# Antibody Fv replacements against a Burkholderiales DUF3293 domain-containing protein

Target sequence: MNVLPPALLRAYEETEYHVGGDTPLVLRIGQHSAALKALHQRYAVACSAVLTAANPHSQLHDPASNALRQRGLAHDIAALGLPCVDARGQHPANGWPAEASFWVPGIDIQMARQLGMRWEQNAFVFCGADAVARLVLPGCGKPGSKA

Starting Fv: VH: QVQLVQSGAEVKKPGSSVKVSCKASGYTFTLFSMHWVRQAPGQGLEWIGYIYPSVGIIEYNQKFKDKATITADESTNTAYMELSSLRSEDTAVYYCARHERFRLYWGQGTLVTVSS VL: DIQMTQSPSTLSASVGDRVTITCSASSSVFLLHWYQQKPGKAPKLLIYTASNLQSGVPARFSGSGSGTEFTLTISSLQPDDFATYYCHQVNNGLWTFGQGTKVEVK

Structure prediction before any mutation:
């Protein structure tokens, strides 16, 4: 059973997820985003994720180490044949450095979980057809039991 | 429809260089990676490297790091691969290739022949 | 870099035969794909991510395996299946192809 400390979980839930590109937007956990719905339609996808490889296990790493990890994640996204748009996670108040991330339209939740586990992440953001950003803990899913 | 159209066949002398183009259409060029693969006559497939324009990544197979240069021109939706210091063993068909959601789209191939 | 070894390198078979091709990796791969290539043509994707059949590929093709050991199976070989087959691994941005398995008429 994968359990995050409540303060860490709250910090993730309070984080703003800035999606870049030519149509920038901000995602907030639990909130519908009309801008995201429009982006899903533009990319002809029903779902997307915001993923990072930075700071594995929610432990700060130096910028050079995080850059190498982000490059590895970008390679994985390229291997899936998916679009990759620069993003970042930024908590508004707690002093945690902004985390470089990628917005990945078209990735399904199962593959996003695999990437989260591969890059040792405690959480990622998944956006389904309802265009609501949700926090997902990759280690909480059980193999073969999800539809 | 995704189309990858490559430049025509080239005959080159050893020591010279060649630049192969791959013009893409039918998708948003900059959001996806573009790969280069070669196949020498009677031989298997060899990956050269790729470019991922939206994130500014260019990566090479270590074997080709000093041989190949991969670039892209976003205004014309064209990827390029330049080979330098050509040798006879560089004779091969060179393909550009692109994944989209596990579909693989290949260019028609460009034969580069290196002979003295 | 991950090394891929296909077995066998050449296989003689008759129409109707069950054909099995294996691919071994020197370390765990992230993604593994199988391709078919006929002379003078670009490779064609058959199986992606070890076991998923690409759209438009006949159901007689199947893939299995994980980690370092992978298998492509043709349950009943057809005349259109005489070709060269490649496994293709992706890990950390690097692609590696196996050396190929030529399936030819017995």
């Amino acid at each position: 059973m994968n359990v995050l400390p409540p303060a860490l979980l709250r910090a993730y839930e309070e984080t703003e997820y800035h999606v870049g590109g030519d149509t920038p937007l901000v995602l907030r956990i639990g909130q519908h985003s009309a801008a995201l719905k429009a982006l899903h339609q533009r990319y002809a996808v029903a779902c997307s994720a915001v993923l990072t490889a930075a700071n594995p296990h929610s432990q700060l790493h130096d910028p050079a180490s995080n850059a190498l990890r982000q490059r590895g994640l970008a390679h994985d996204i390229a291997a899936l044949g998916l679009p990759c748009v620069d993003a970042r996670g930024q908590h508004p108040a707690n002093g945690w450095p902004a985390e470089a991330s990628f917005w990945v339209p078209g990735i399904d939740i199962q593959m996003a979980r695999q990437l989260g586990m591969r890059w040792e992440q405690n959480a990622f953001v998944f956006c389904g057809a309802d265009a609501v950003a949700r926090l997902v803990l990759p280690g909480c899913g059980k193999p073969g039991s999800k539809a | 429809q995704v189309q990858l159209v490559q430049s025509g066949a080239e005959v080159k002398k050893p020591g010279s260089s060649v630049k192969v183009s791959c013009k893409a259409s039918g998708y948003t060029f900059t959001l996806f990676s573009m790969h280069w693969v070669r196949q020498a006559p009677g031989q298997g497939l060899e990956w050269i490297g790729y470019i991922y324009p939206s994130v500014g990544i260019i990566e090479y197979n270590q074997k080709f790091k000093d041989k190949a240069t991969i670039t892209a021109d976003e205004s014309t939706n064209t990827a390029y691969m330049e080979l330098s210091s050509l040798r006879s063993e560089d004779t091969a068909v060179y393909y550009c290739a692109r994944h989209e959601r596990f579909r693989l789209y290949w260019g028609q191939g460009t034969l580069v022949t290196v002979s003295s | 870099d991950i090394q891929m070894t296909q077995s066998p390198s050449t296989l003689s078979a008759s129409v109707g035969d069950r054909v099995t091709i294996t691919c071994s990796a020197s370390s765990s791969v992230f993604l593994l794909h199988w391709y078919q290539q006929k002379p003078g043509k670009a490779p064609k994707l058959l199986i992606y991510t070890a076991s998923n059949l690409q759209s438009g590929v006949p159901a007689r093709f199947s893939g299995s395996g994980s980690g370092t050991e992978f298998t492509l199976t043709i349950s009943s070989l057809q005349p259109d299946d005489f070709a060269t087959y490649y496994c293709h691994q992706v890990n950390n941005g690097l692609w590696t192809f196996g050396q190929g398995t030529k399936v030819e008429v017995k």

The site on the DUF3293 protein centred on a helix running from Gly72 to Leu80 and the loop after it, Gly81 to Cys84, with Tyr43, Leu115 and Arg118 nearby. In the starting design, VH CDR-H2 lay along the helix and reached Cys84, CDR-H1 covered Pro83, and CDR-H3 met the end of the helix. VL approached Asp76, Ala79, Leu80, Leu115 and Arg118.

All structures and effects described here were computed, with outcomes judged at the predicted interface, and none was measured. Numbering is sequential along each chain, and residues without a VH or VL label belong to the target. Each mutant was built on and compared with the template, the best design up to that point.

## 1. VH L31H + VL F30L

With VH L31H + VL F30L, the modelled interaction became much weaker. In the template, VH Leu31 of CDR-H1 rested against Tyr43 and Pro83, while VL Phe30 of CDR-L1 lay across Asp76, Leu115 and Arg118. The mutant could not be placed reliably on the target. One hydrophobic contact residue had become polar and the other smaller, so either could have been responsible.

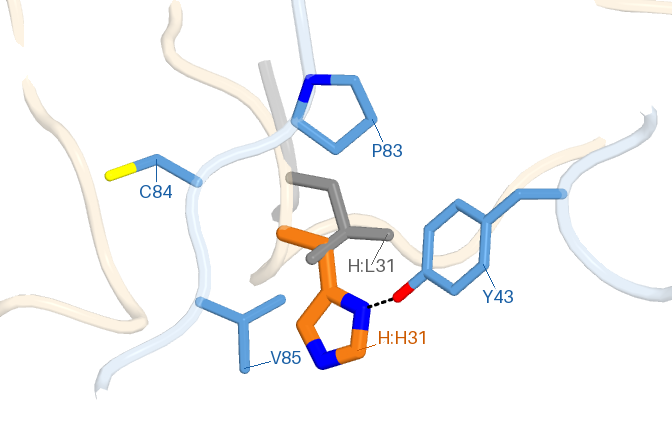
VH L31H beside target Tyr43, Pro83 and Cys84, with the old side chain in gray, the new one in orange and target residues in blue. Throughout, dashed lines are the polar contacts of just the one model drawn; some don't hold up in repeat predictions, and the text doesn't count them.

## 2. VL F30L

VL F30L alone was predicted to destabilize the complex severely, and the binding mode was again uncertain. This replacement was therefore sufficient for a large loss without VH L31H. Leucine is hydrophobic, but it probably could not cover Leu115 and the long Arg118 side chain as a flat phenyl ring did.

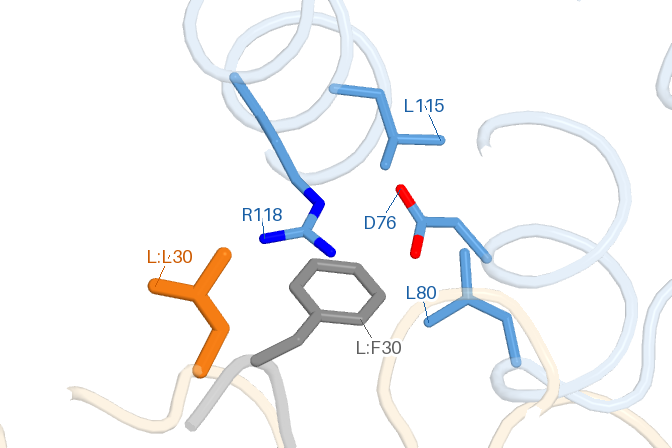
VL F30L, laid onto the template's pose, near target Asp76, Leu80, Leu115 and Arg118.

## 3. VL F30I

By the model, VL F30I was far less likely to bind. No dependable pose emerged. Isoleucine branches close to the backbone and lacks the reach of phenylalanine, and the two aliphatic mutants together suggested that this patch needed a particular size and shape as well as hydrophobicity.

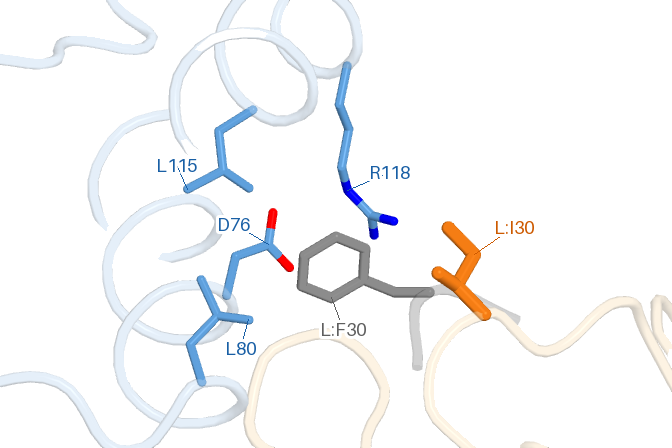
VL F30I with target Asp76, Leu80, Leu115 and Arg118.

## 4. VH Y50T

VH Y50T left the modelled interaction essentially unchanged. VH Tyr50 in CDR-H2 had hydrogen-bonded to His75 and leaned on His75 and Ala78, whereas the short threonine made no lasting contact. Those interactions apparently contributed little overall. With no gain, the template kept its tyrosine.

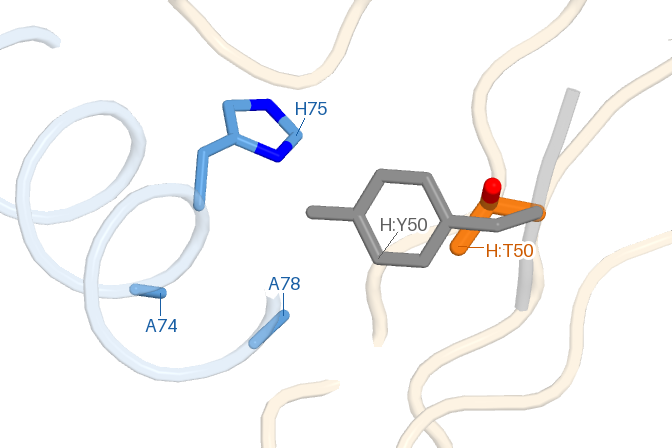
VH Y50T near target Ala74, His75 and Ala78.

## 5. VL F30Y + L31M

VL F30Y + L31M was predicted to be strongly destabilizing. These CDR-L1 neighbours had gripped adjoining surfaces, with VL Leu31 on Ala79 and Leu80, and the mutant's position could not be established. Tyrosine kept the ring but added a hydroxyl that may have been hard to accommodate, while methionine changed the shape presented to the helix. Their effects could not be separated.

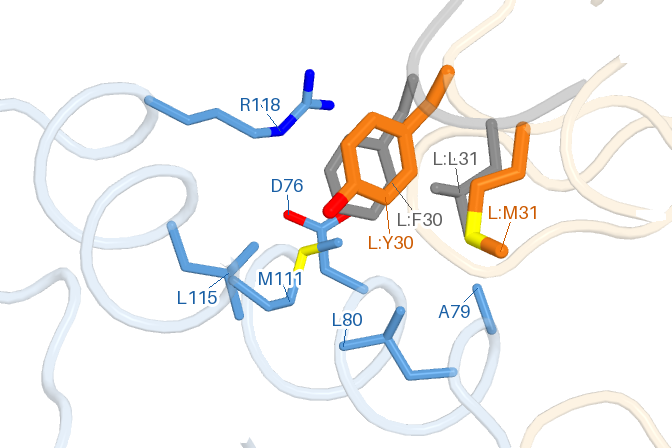
VL F30Y + L31M with target Asp76, Ala79, Leu80, Met111, Leu115 and Arg118.

## 6. VH I58P

The modelled interaction weakened sharply with VH I58P. VH Ile58 had contacted the target through its backbone, in a hydrogen bond to Arg71, and the mutant gave no trustworthy pose. Proline restricts backbone geometry, so it may have distorted this stretch of CDR-H2, including the contact residues on either side.

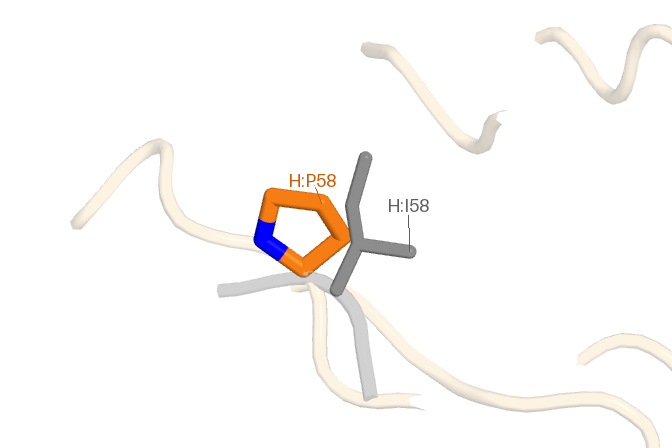
VH I58P, with no target residue close enough to be drawn.

## 7. VH S33T + Y52M

VH S33T + Y52M was less likely to bind, by the model. VH Ser33 had only grazed Ala78, while VH Tyr52 had lain against Ala78 and Cys84 and hydrogen-bonded to the Leu82 backbone. Methionine could not supply that bond, and threonine added bulk near the helix. With the mutant's pose uncertain, neither explanation could be confirmed.

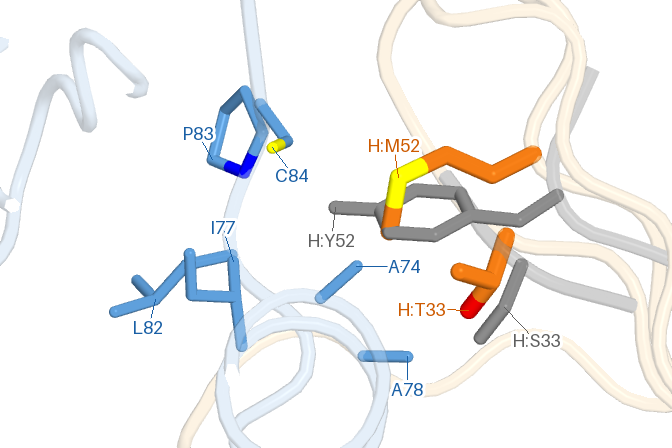
VH S33T + Y52M near target Ala78, Leu82, Pro83 and Cys84.

## 8. VH I57V + VL F30E

For VH I57V + VL F30E, the prediction was a much less stable complex, with no well-defined pose. Valine shortened a CDR-H2 side chain that had touched Arg71. Glutamate might have paired with Arg118, but it also removed the ring and introduced negative charge near Asp76. The earlier mutants made VL F30E the likelier cause, although it was not tested alone.

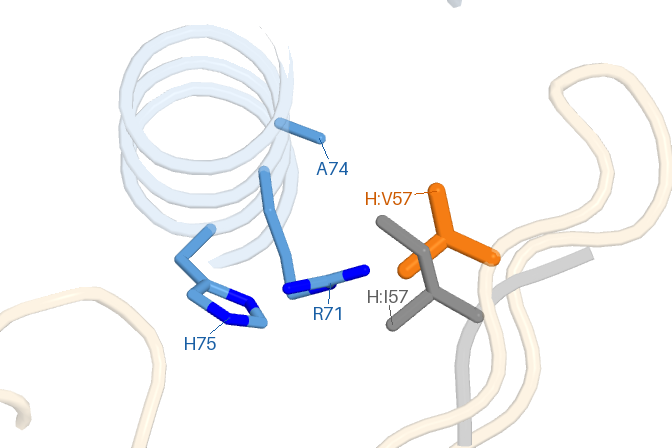
VH I57V beside target Arg71, Ala74 and His75.

## 9. VH F102Y

VH F102Y made the modelled interaction stronger. VH Phe102 in CDR-H3 had touched only Leu80. Tyrosine kept that contact, reached Leu82 and Met111, and hydrogen-bonded to the side chain and backbone of Asp108, while its own backbone bonded to that of Leu80. A ring with a polar tip seemed to suit this hydrophobic patch with a polar rim.

VH His99 also settled against Ala79, although CDR-H1 lost contacts with Tyr43, Gly81 and Pro83. This mutant became the template.

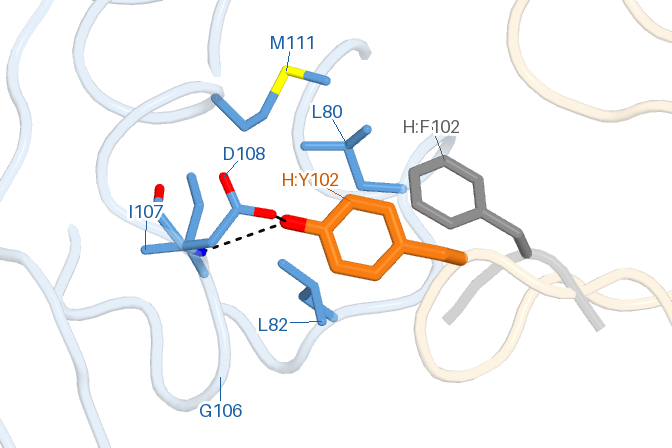
VH F102Y among target Leu80, Leu82, Asp108 and Met111.

## 10. VH V55M + VL L94Q

VH V55M + VL L94Q was predicted to stabilize the complex. In the template, VH Val55 of CDR-H2 touched Cys84, and the longer, flexible methionine also reached Ala74 and the target's Phe102. VL residue 94, in CDR-L3, had no persistent target contact as either leucine or glutamine. Fuller hydrophobic packing by methionine was a plausible explanation, but it was not isolated.

Elsewhere, VH Leu31 regained Tyr43, VH His99 shifted its hydrogen bond from the backbone of Ala79 to that of Ala78, and some packing on His75 was lost. Both replacements were carried forward.

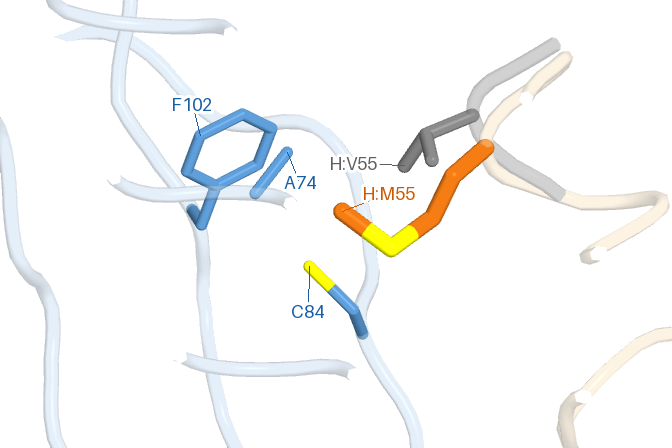
VH V55M with target Ala74, Cys84 and Phe102.

## 11. VH F32Y + VL F30N

VH F32Y + VL F30N greatly weakened the modelled interaction and left the pose unresolved. VH Phe32 had covered Gly81 and Pro83, and VL Phe30 by now spanned Asp76, Ala79, Leu80, Met111, Leu115 and Arg118. A small, polar asparagine was unlikely to replace so broad a contact. The effect of the added VH hydroxyl remained unknown.

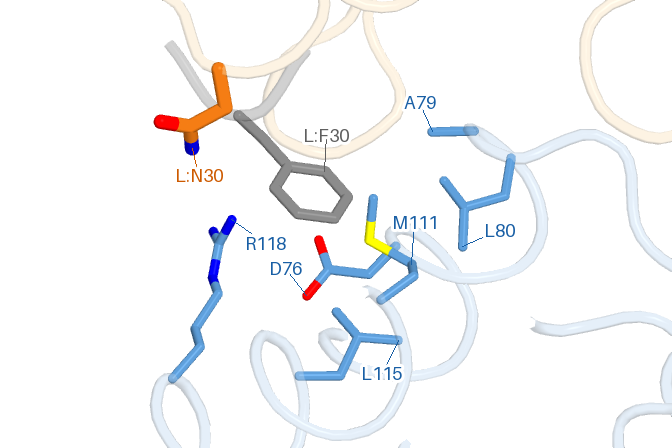
VL F30N near target Asp76, Ala79, Leu80, Met111, Leu115 and Arg118.

## 12. VH Y52N + VL W95Y

By the model, VH Y52N + VL W95Y was more likely to bind. The direct contacts did not explain this. VH Tyr52 had touched Ala78 and hydrogen-bonded to the backbones of Leu82 and Cys84, yet asparagine held no stable contact. VL Trp95 in CDR-L3 had brushed Ala79, and tyrosine only brushed Ala78 and Ala79.

However, VH Met55 moved off the target's Phe102 onto Ile77 and Ala78, and VH Ile57 gained His75. Smaller side chains may have let CDR-H2 sit closer to the helix. The tyrosine at VH 52 was evidently dispensable here, so its loss alone might not explain mutant 7. Both replacements entered the template.

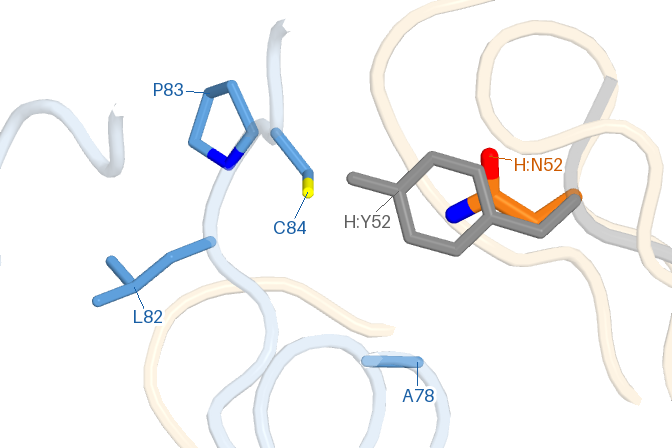
VH Y52N near target Ala78, Leu82, Pro83 and Cys84.

## 13. VH S54H + VL Y95L

VH S54H + VL Y95L was predicted to destabilize the complex markedly. Where VH Ser54 had only skimmed Cys84, histidine formed a hydrogen bond to its backbone, and VL Leu95 kept just a faint contact with Ala79. Meanwhile, VH His99 lost its bond to Ala78 and its packing on Ala79, and VH Arg101 lost its backbone bond to Leu80. Either replacement may have shifted CDR-H3, at a cost exceeding the local gain. The template was retained.

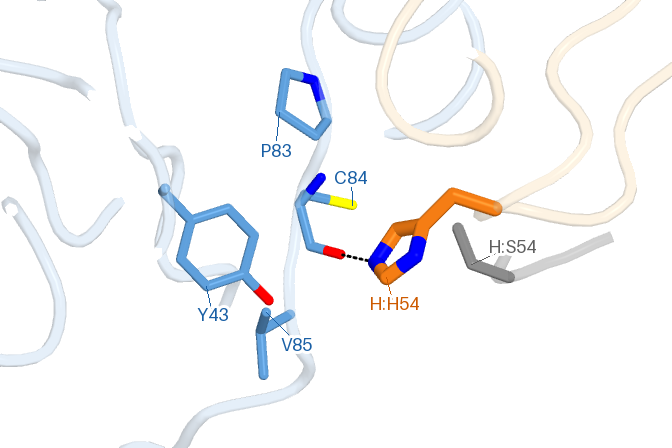
VH S54H beside target Tyr43, Pro83, Cys84 and Val85.

## 14. VH L31I + VL G93L

With VH L31I + VL G93L, the modelled interaction grew far weaker. Isoleucine did not maintain the contacts of VH Leu31 with Tyr43 and Pro83. Leucine at VL 93 in CDR-L3 pressed against His75, which glycine had scarcely reached, and VH Tyr102 regained a bond to Asp108. However, VH His99 lost its bond to the Ala78 backbone, and VH Arg101 lost those to Leu80 and Gly106. Altered branching in CDR-H1 or added bulk in CDR-L3 could have displaced CDR-H3. Neither replacement was kept.

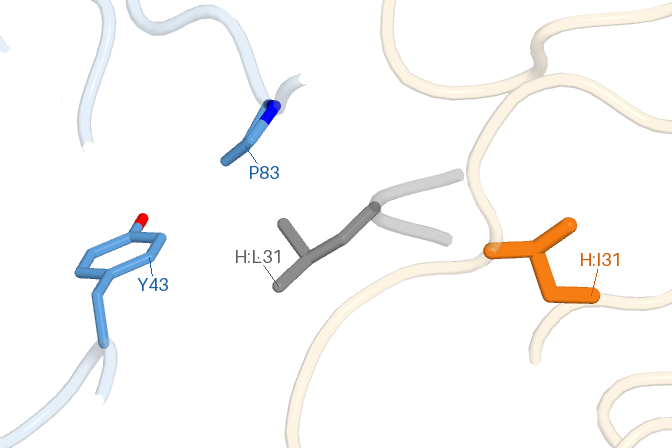
VH L31I with target Tyr43 and Pro83.

## What the predictions favored

The best design was mutant 12, which carried VH Y52N + V55M + F102Y and VL L94Q + W95Y. Its interface was confidently modelled, and its predicted interaction was much stronger than that of the starting Fv.

Final Fv: VH: QVQLVQSGAEVKKPGSSVKVSCKASGYTFTLFSMHWVRQAPGQGLEWIGYINPSMGIIEYNQKFKDKATITADESTNTAYMELSSLRSEDTAVYYCARHERYRLYWGQGTLVTVSS VL: DIQMTQSPSTLSASVGDRVTITCSASSSVFLLHWYQQKPGKAPKLLIYTASNLQSGVPARFSGSGSGTEFTLTISSLQPDDFATYYCHQVNNGQYTFGQGTKVEVK

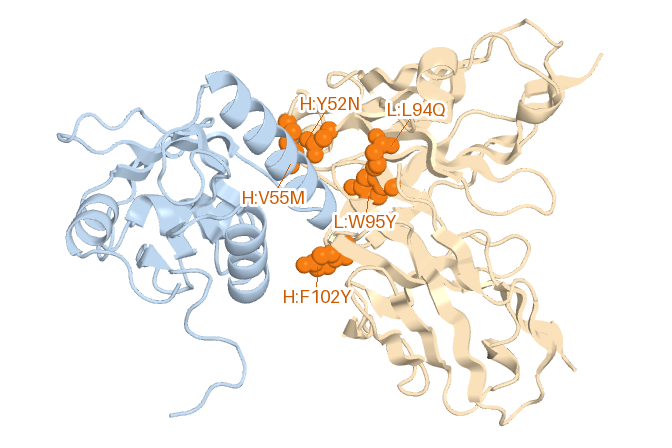
The whole final complex, with the target in pale blue, the binder in pale orange and side chains that differ from the start as orange spheres.

The predictions favored phenylalanine at VL 30, spread over Asp76, Ala79, Leu80, Leu115 and Arg118. Every mutant that changed it fared far worse, although only leucine and isoleucine were tested alone. Tyrosine at VH 102, against Leu80 and Met111, was the one improvement traced to a single replacement, but its Asp108 bonds were absent from the final model. The best design also placed a long hydrophobic side chain, VH Met55, on Ile77, Ala78 and Cys84, and kept VH Leu31 and Phe32 over Pro83. Large aromatics appeared optional at VH 50 and 52.

The model also favored preserving the hydrogen bonds from VH His99 and Arg101 to the target backbone at Ala78, Leu80 and Gly106. It argued against aliphatic substitutes at VL 30, proline at VH 58, and new peripheral contacts gained at the expense of the CDR-H3 hold on the end of the helix.